Nanobody substitutions against a Parabacteroides RelE/ParE family toxin

The target, a type II toxin-antitoxin system RelE/ParE family toxin from Parabacteroides (possibly one domain of it): MVTHLDWSAKARRNLNQIFVYYKKKSGQAAVRLFNKILDEAETLLIFPEAGKIEPLGEDMQICYRSLVIEKHFKLIYYSKNDAIRIVAIWDCRRNPSSFKQFVGK

The starting nanobody: QVQLVESGGGLVQPRGSLRLSCAASGFAVSSAVMSWYRQAPGKEREMVSTILRAGGLTNYSDSVKGRFTISRDNAKNTVYLHMNSLKPEDTAVYYCNARNLFISPWGQGTQVTVSS

Predicted complex (target, then binder):
């Protein structure tokens, strides 16, 4: 049974960067997106395999999964013991070739 | 100051019922994933039930599924665990936990004893 979400330092930075970016345009939009990301991540406590196996990470050592949020953000995660490790929030509009470096470090 | 206080534990006969309460202060229960854990003597603490922030989605361990119900009352800032069909195996200290990006407080626990 999955008991908790474990947000990496990188994922926390990604979330903050998204919030700050959208707050410059609309505080209401930034809050809405922030909460949506948290809500989607929390569903993984009940449905840990809801995200697809991430194609851009298929040859990496860890089997990453992703949930698409608001069309172009992906919540990148994997299962570790009784936790879901959230490693990054990826913007699908970025060059796919940078994915492995972004997720890995 | 963030705090959780459990109450409602006690001695109950097998097949009896209890309702545990977890009153929160310093944060809204609607802002966190709320969970009940329990720890029996000589055993590790185990998750019993969880309720998500949005949608009221819940989960239960297999050992309590169908017998226990978690619920949340945002107006009272309180989470409940309704325990039915109690068994001696349910004897434990029950702990409430809240978790979000910023906090992960625990209550001090409430003892539930089901006589054999």
């Amino acid at each position: 049974m999955v008991t908790h979400l474990d947000w990496s330092a990188k994922a926390r930075r990604n979330l903050n960067q998204i919030f700050v970016y959208y707050k410059k345009k609309s505080g209401q939009a930034a809050v809405r997106l922030f909460n949506k990301i948290l809500d989607e991540a929390e569903t993984l406590l009940i449905f840990p395999e809801a995200g697809k196996i991430e194609p851009l990470g298929e040859d990496m050592q860890i089997c990453y999964r992703s949930l698409v949020i608001e069309k172009h953000f992906k919540l990148i995660y994997y299962s570790k013991n009784d936790a879901i490790r959230i490693v990054a929030i990826w913007d699908c509009r970025r060059n796919p070739s940078s994915f492995k470096q972004f997720v890995g470090k | 100051q963030v705090q959780l206080v459990e109450s409602g534990g006690g001695l109950v006969q097998p097949r009896g019922s209890l309702r545990l309460s977890c009153a929160a202060s310093g944060f809204a229960v609607s802002s966190a994933v709320m969970s009940w854990y329990r720890q029996a003597p000589g055993k590790e603490r185990e998750m019993v039930s969880t309720i998500l922030r949005a949608g009221g989605l819940t989960n239960y361990s297999d050992s309590v599924k169908g017998r226990f119900t978690i619920s949340r009352d945002n107006a009272k800032n309180t989470v409940y665990l309704h325990m039915n069909s109690l068994k001696p195996e349910d004897t434990a200290v029950y702990y409430c936990n809240a978790r979000n990006l910023f906090i992960s407080p625990w209550g001090q626990g409430t003892q539930v004893t089901v006589s054999s």

The site combined helical target residues, including F34, L38, the acidic pair D39 and E42, and L45, with strand residues H4 and W7 and loop residues M1, T3 and I46. The nanobody met it mainly through CDR2, helped by CDR1, CDR3 and the framework. Numbering runs sequentially along each chain and follows no antibody scheme.

All structures and binding outcomes here were computed, and none was measured. Every substitution was made in the nanobody and compared with the current lead, initially the starting sequence.

Round 1. What N59M did, basically, was cut predicted binding sharply. The original CDR2 asparagine lay against target M1 and I46, whereas the methionine variant had no reliable docked position. Methionine might seem a natural partner for those greasy residues, but the spot may have needed asparagine's compact, polar amide.

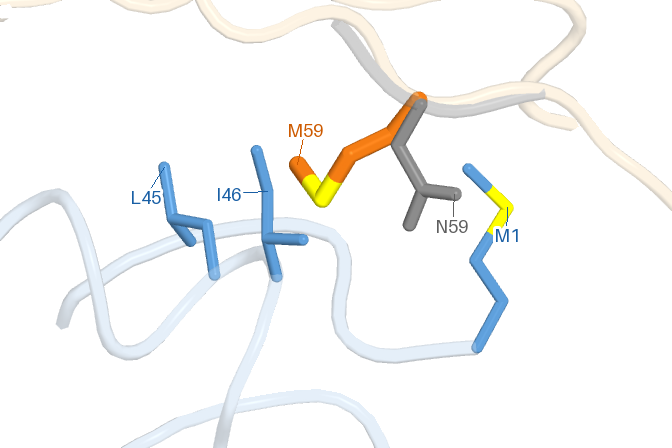
N59M overlaid on the earlier pose near target M1, L45 and I46, with the old side chain gray, the new one orange and target residues blue. Dashes in these pictures mark polar contacts in a single prediction; the text counts only contacts that most of the models share.

Round 2. There was reason to expect that R53Y with N59R, both in CDR2, made binding much weaker. R53 had formed salt bridges with target D39 and E42 and rested against L38, while N59 touched M1 and I46. The variant could not be placed with confidence. Tyrosine cannot replace a positive charge, and arginine is long and charged for a nonpolar patch, so either could have been responsible.

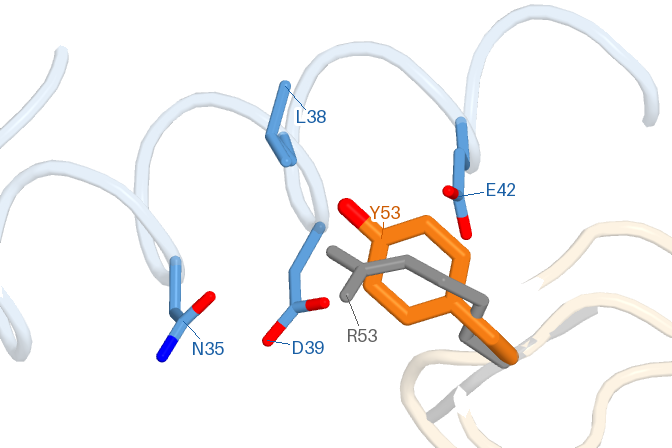
R53Y overlaid on the earlier pose, with target N35, L38, D39 and E42.

Round 3. The predicted verdict on A54D was a large loss. This CDR2 alanine had sat against target D39, and no dependable complex emerged with aspartate. Repulsion between two neighboring carboxylates was the likely reason.

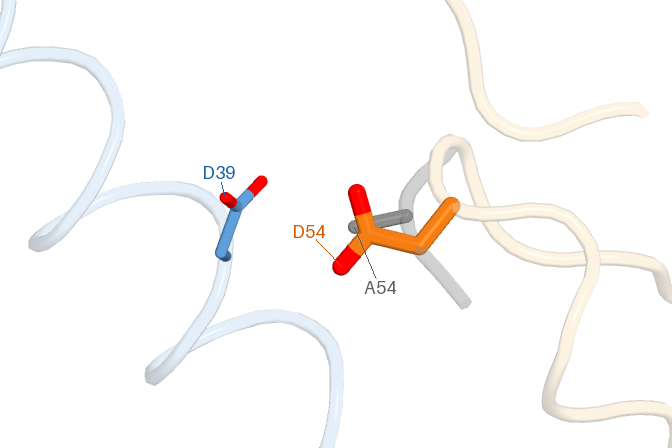
A54D overlaid on the earlier pose beside target D39.

Round 4. The L101G variant's affinity probably sank far below that of the current lead. In CDR3, L101 had nestled against target W7, F34 and L38, with its backbone hydrogen-bonded to R12. Glycine left the binding mode unresolved, presumably because it removed the hydrophobic side chain and loosened the loop.

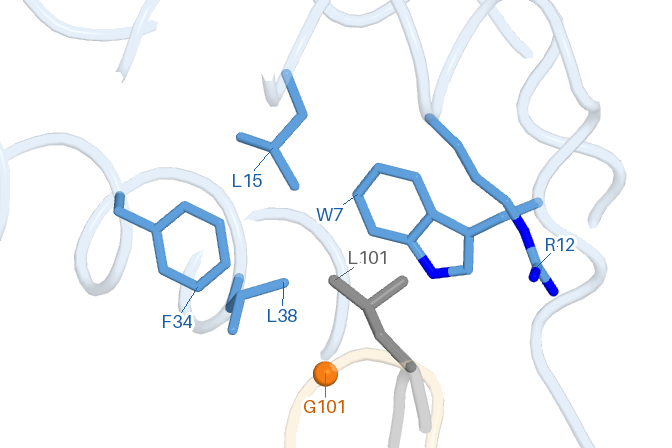
L101G with target W7, R12, L15, F34 and L38.

Round 5. T58I greatly reduced binding in the prediction. The CDR2 threonine had only grazed target I46, yet the isoleucine variant found no convincing placement. So faint a contact did not explain the size of the loss.

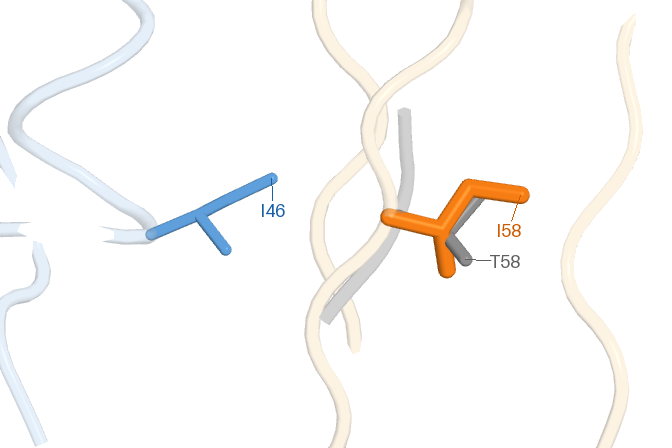
T58I overlaid on the earlier pose near target I46.

Round 6. L52Y was expected to make binding far weaker. This CDR2 leucine had fitted against target E42, L45 and I46, and with tyrosine the docking became uncertain. A large, rigid ring may have been too much for that space.

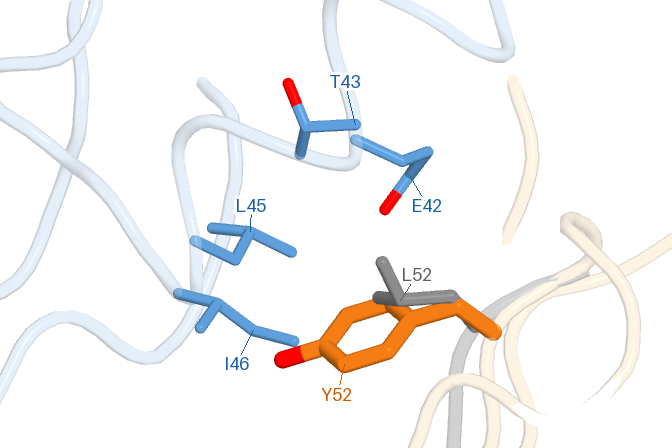
L52Y with target E42, T43, L45 and I46.

Round 7. For L57D together with L101F, the computed verdict was a heavy loss. L57 in CDR2 had covered target I46, and L101 had occupied the W7, F34 and L38 patch. No trustworthy arrangement remained. Aspartate is a poor partner for isoleucine, and phenylalanine needs more room than leucine, but their effects could not be separated.

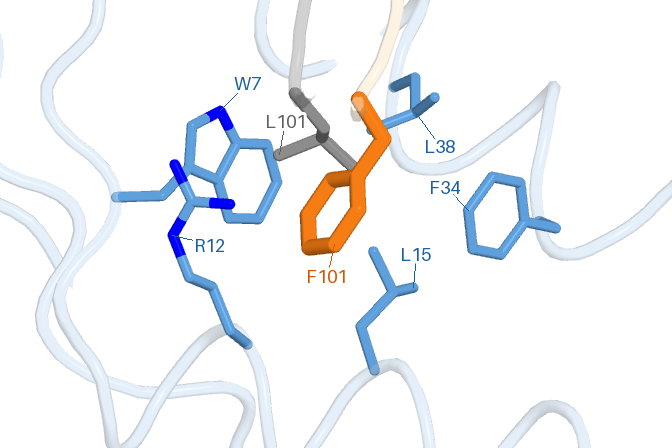
L101F with target W7, R12, L15, F34 and L38.

Round 8. With L101S, predicted affinity fell well below that of the current lead. Leucine's contacts with target W7, F34 and L38 gave way to an uncertain complex. Serine is less flexible than glycine but also fared badly, which pointed to the missing hydrophobic bulk as the shared problem.

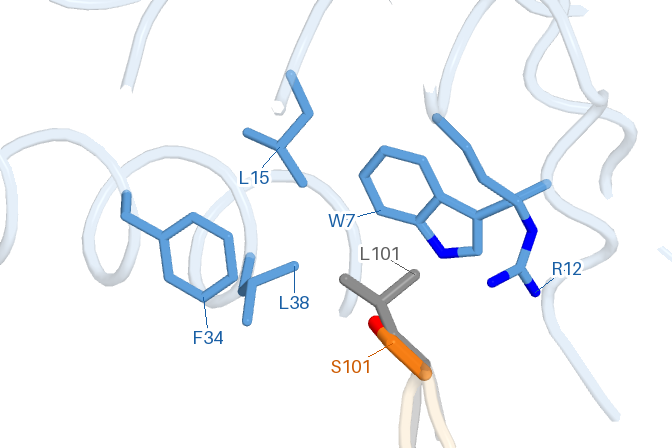
L101S overlaid on the earlier pose, with target W7, R12, L15, F34 and L38.

Round 9. What L52K did was lower modelled binding drastically. Lysine might have paired with target E42, but no credible docking was found. Leucine had also touched L45 and I46, so a long, charged side chain may have been hard to accommodate beside them.

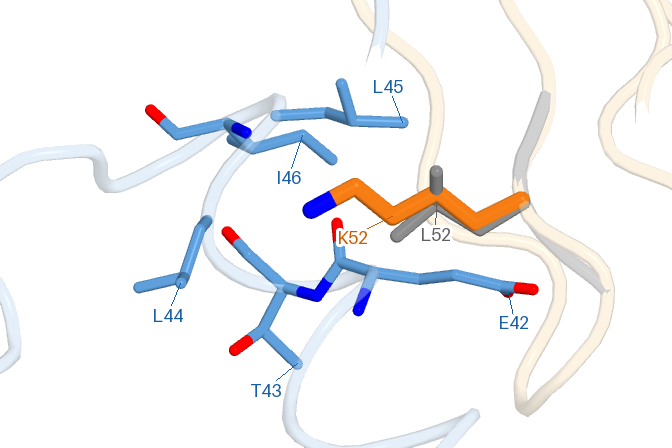
L52K overlaid on the earlier pose, with target E42, T43, L45 and I46.

Round 10. There was reason to expect much weaker binding from T58P. Threonine's marginal contact with target I46 again explained little, and the variant had no settled position. Since both isoleucine and proline lost, threonine may have helped to maintain the shape of CDR2.

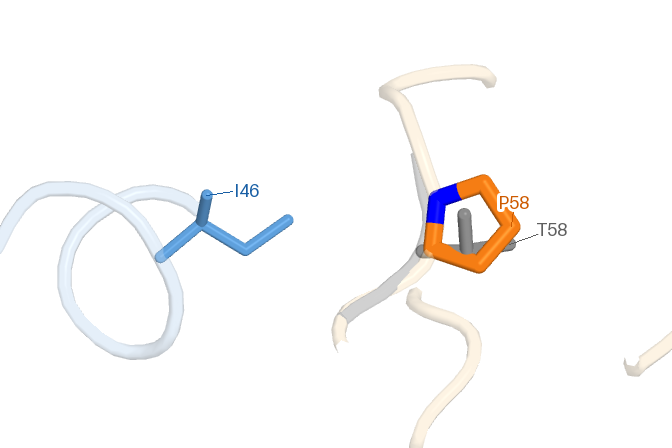
T58P overlaid on the earlier pose near target I46.

Round 11. The prediction for L57M came back as a large loss. Leucine had leaned on target I46, and even this conservative substitution left the complex poorly defined. Its branched shape may have mattered, although so many similar collapses also suggested a fragile starting interface.

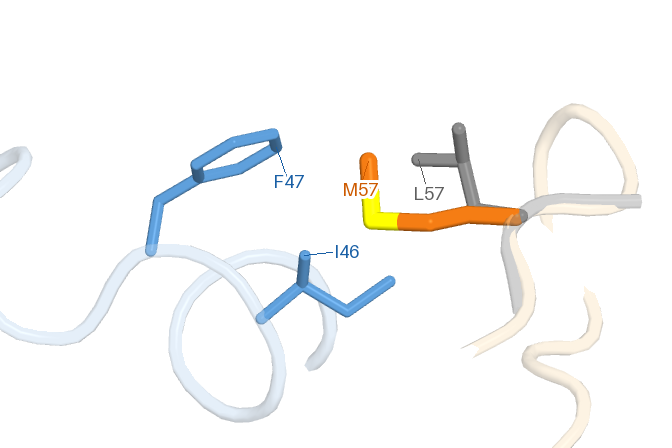
L57M overlaid on the earlier pose near target I46 and F47.

Round 12. The A28P variant's affinity probably rose far above that of the current lead. Neither alanine nor proline at this CDR1 position touched the target consistently, so contacts offered no explanation. Proline restricts the backbone and may have held the loop in a useful shape. A28P was carried forward.

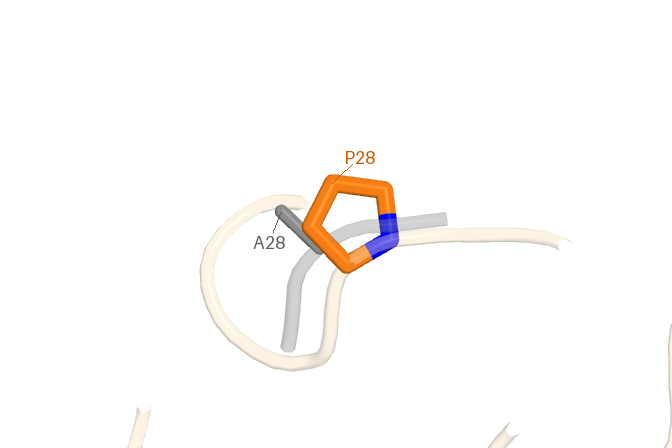
A28P, with no target residue close enough to be drawn.

Round 13. V33L with R53I reduced predicted binding severely. V33 in CDR1 had contacted target E42 and L45, and R53 had bridged D39 and E42. The variant could not be docked reliably. As in round 2, removing R53 accompanied a large loss, but the extra bulk at position 33 could also have contributed.

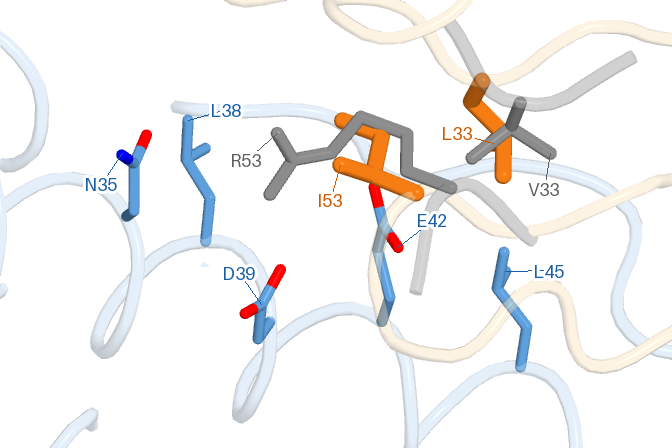
V33L and R53I with target N35, L38, D39, E42 and L45.

Round 14. A54R was expected to make binding stronger. Arginine kept alanine's contact with target D39, although it also came close to the positively charged K36. Together with the loss from aspartate, this suggested that the attraction to D39 outweighed any repulsion. The current lead now carried A28P and A54R.

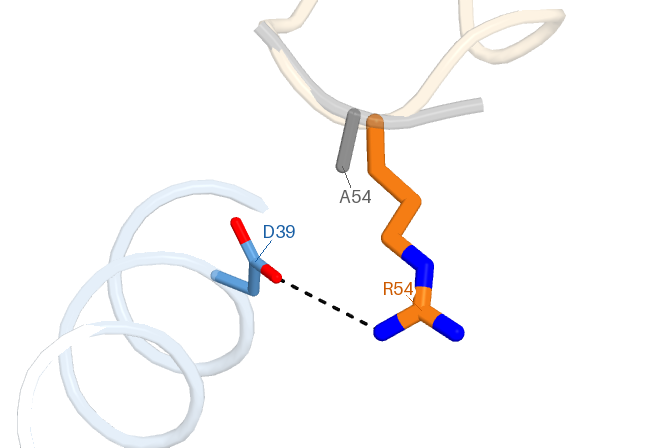
A54R beside target D39.

Round 15. The modelled verdict on N59W was a loss. Tryptophan touched target M1 and I46 just as asparagine had, so the contacts did not account for the drop. As with methionine, a larger and greasier side chain seemed a poorer fit.

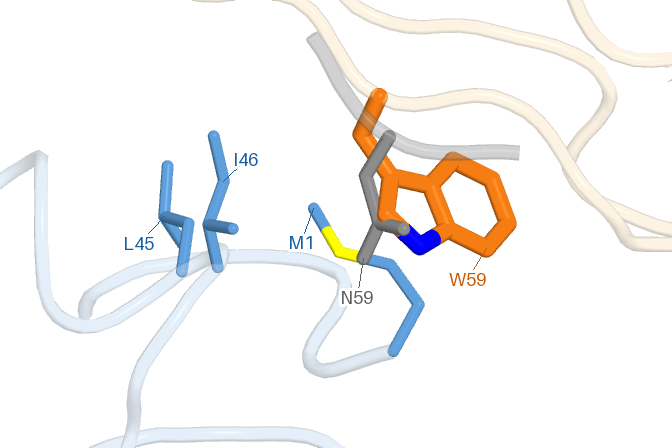
N59W with target M1, L45 and I46.

Round 16. With T50L and L52T together, predicted affinity climbed above that of the current lead. At CDR2 position 50, threonine had merely brushed target M1, whereas leucine settled against M1 and L45. The smaller T52 kept its contact with E42 but gave up L45 and I46. Nearby, binder R53 gained hydrogen bonds to the side chain and backbone of target N35, while binder R54 met N35 and no longer lay near K36. Shifting bulk from position 52 to 50 may have seated the loop better, though neither substitution was tested alone. Both were kept.

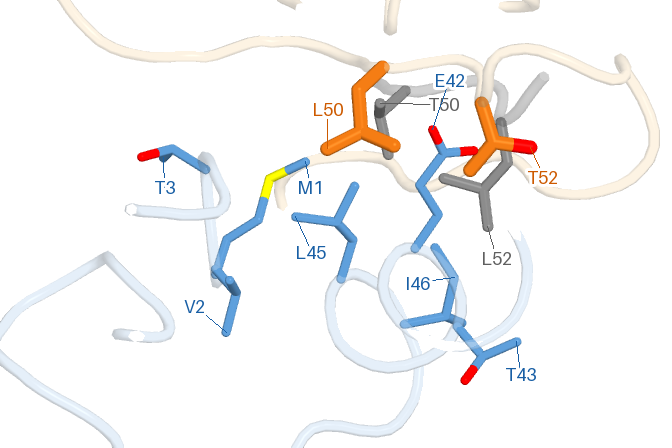
T50L and L52T with target M1, T3, E42, L45 and I46.

Round 17. What N59I did, basically, was weaken computed binding a great deal. In the current lead, N59 contacted target M1 and I46 and hydrogen-bonded to the backbone of L45. Isoleucine, which has no side-chain donor, only skimmed L45. Binder L50 also lost target M1, and binder L57 lost T43. A new hydrogen bond from binder R99 to the target L5 backbone apparently could not compensate for the disturbed CDR2 fit.

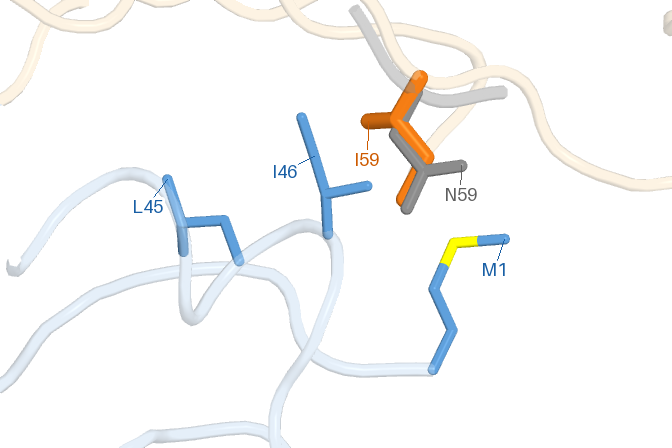
N59I with target M1, L45 and I46.

Round 18. T52N was expected to leave binding about where it was. Asparagine kept the contact with target E42 and added a hydrogen bond to it, and binder R99 bonded to the target L5 backbone. However, binder R54 lost its contact with N35, and binder N59 lost its bond to L45. These changes may have cancelled out, which also suggested that N59's value went beyond that one bond. T52 stayed.

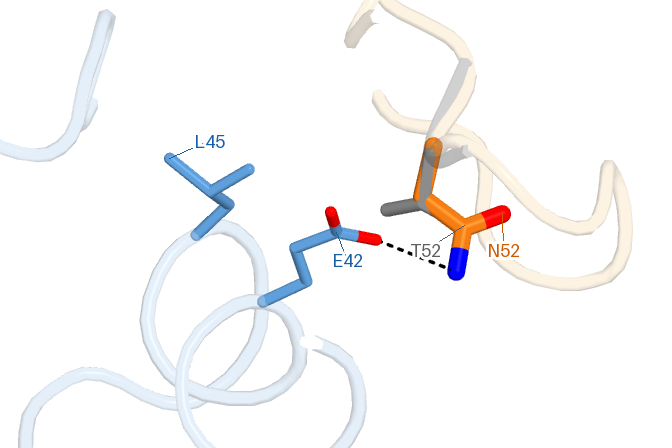
T52N with target E42 and L45.

Round 19. For R54K with L101F, the predicted verdict was a loss. Lysine preserved the salt bridge that R54 had by then formed with target D39 and added a backbone hydrogen bond to E42, but lost N35. F101 kept leucine's contacts and also pressed against target R12 and L15. Binder T52 reached I46 and binder F102 reached F34, yet binder R53 lost L38 and both hydrogen bonds to N35. The wider hydrophobic contact perhaps did not repay that disruption, though neither substitution could be blamed alone. Neither was kept.

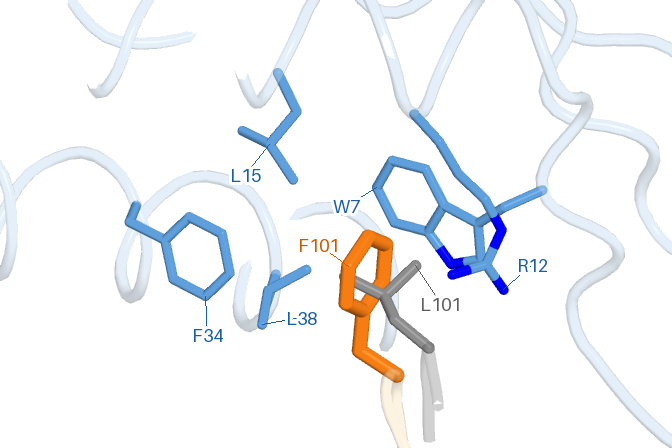
L101F with target W7, R12, L15, F34 and L38.

The best design came from round 16 and carried A28P, T50L, L52T and A54R. It had a confidently modelled interface and was predicted to bind far better than the start.

Its sequence: QVQLVESGGGLVQPRGSLRLSCAASGFPVSSAVMSWYRQAPGKEREMVSLITRRGGLTNYSDSVKGRFTISRDNAKNTVYLHMNSLKPEDTAVYYCNARNLFISPWGQGTQVTVSS

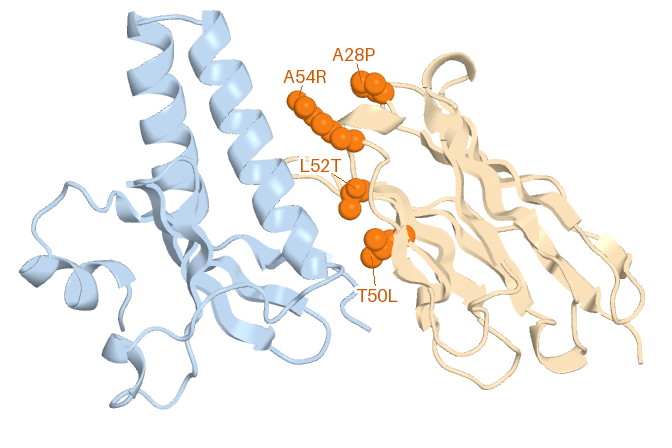
The whole final complex, with the target pale blue, the binder pale orange and the side chains that differ from the start as orange spheres.

For this target, the predictions favored positive charge facing the acidic helix. Binder R53 bridged target D39 and E42 and hydrogen-bonded to N35, while binder R54 added contacts with D39 and N35. Aspartate at 54 was strongly disfavored, as were both paired variants that removed R53.

On the nonpolar surfaces, they favored moderately sized binder side chains: L101 against target W7, F34 and L38, L50 against M1 and L45, and L57 against I46. Binder V33 beside target L45, M47 beside M1 and T3, and R99 beside H4 completed the interface. With L50 present, a small polar residue, threonine or asparagine, suited position 52. Proline was favored at binder position 28, away from the target.

The predictions argued against glycine or serine at binder position 101, tyrosine or lysine at 52, and methionine at 57. They also favored keeping T58 and N59, where every replacement tried did worse, even when a more hydrophobic residue looked like a good match for the neighboring target surface.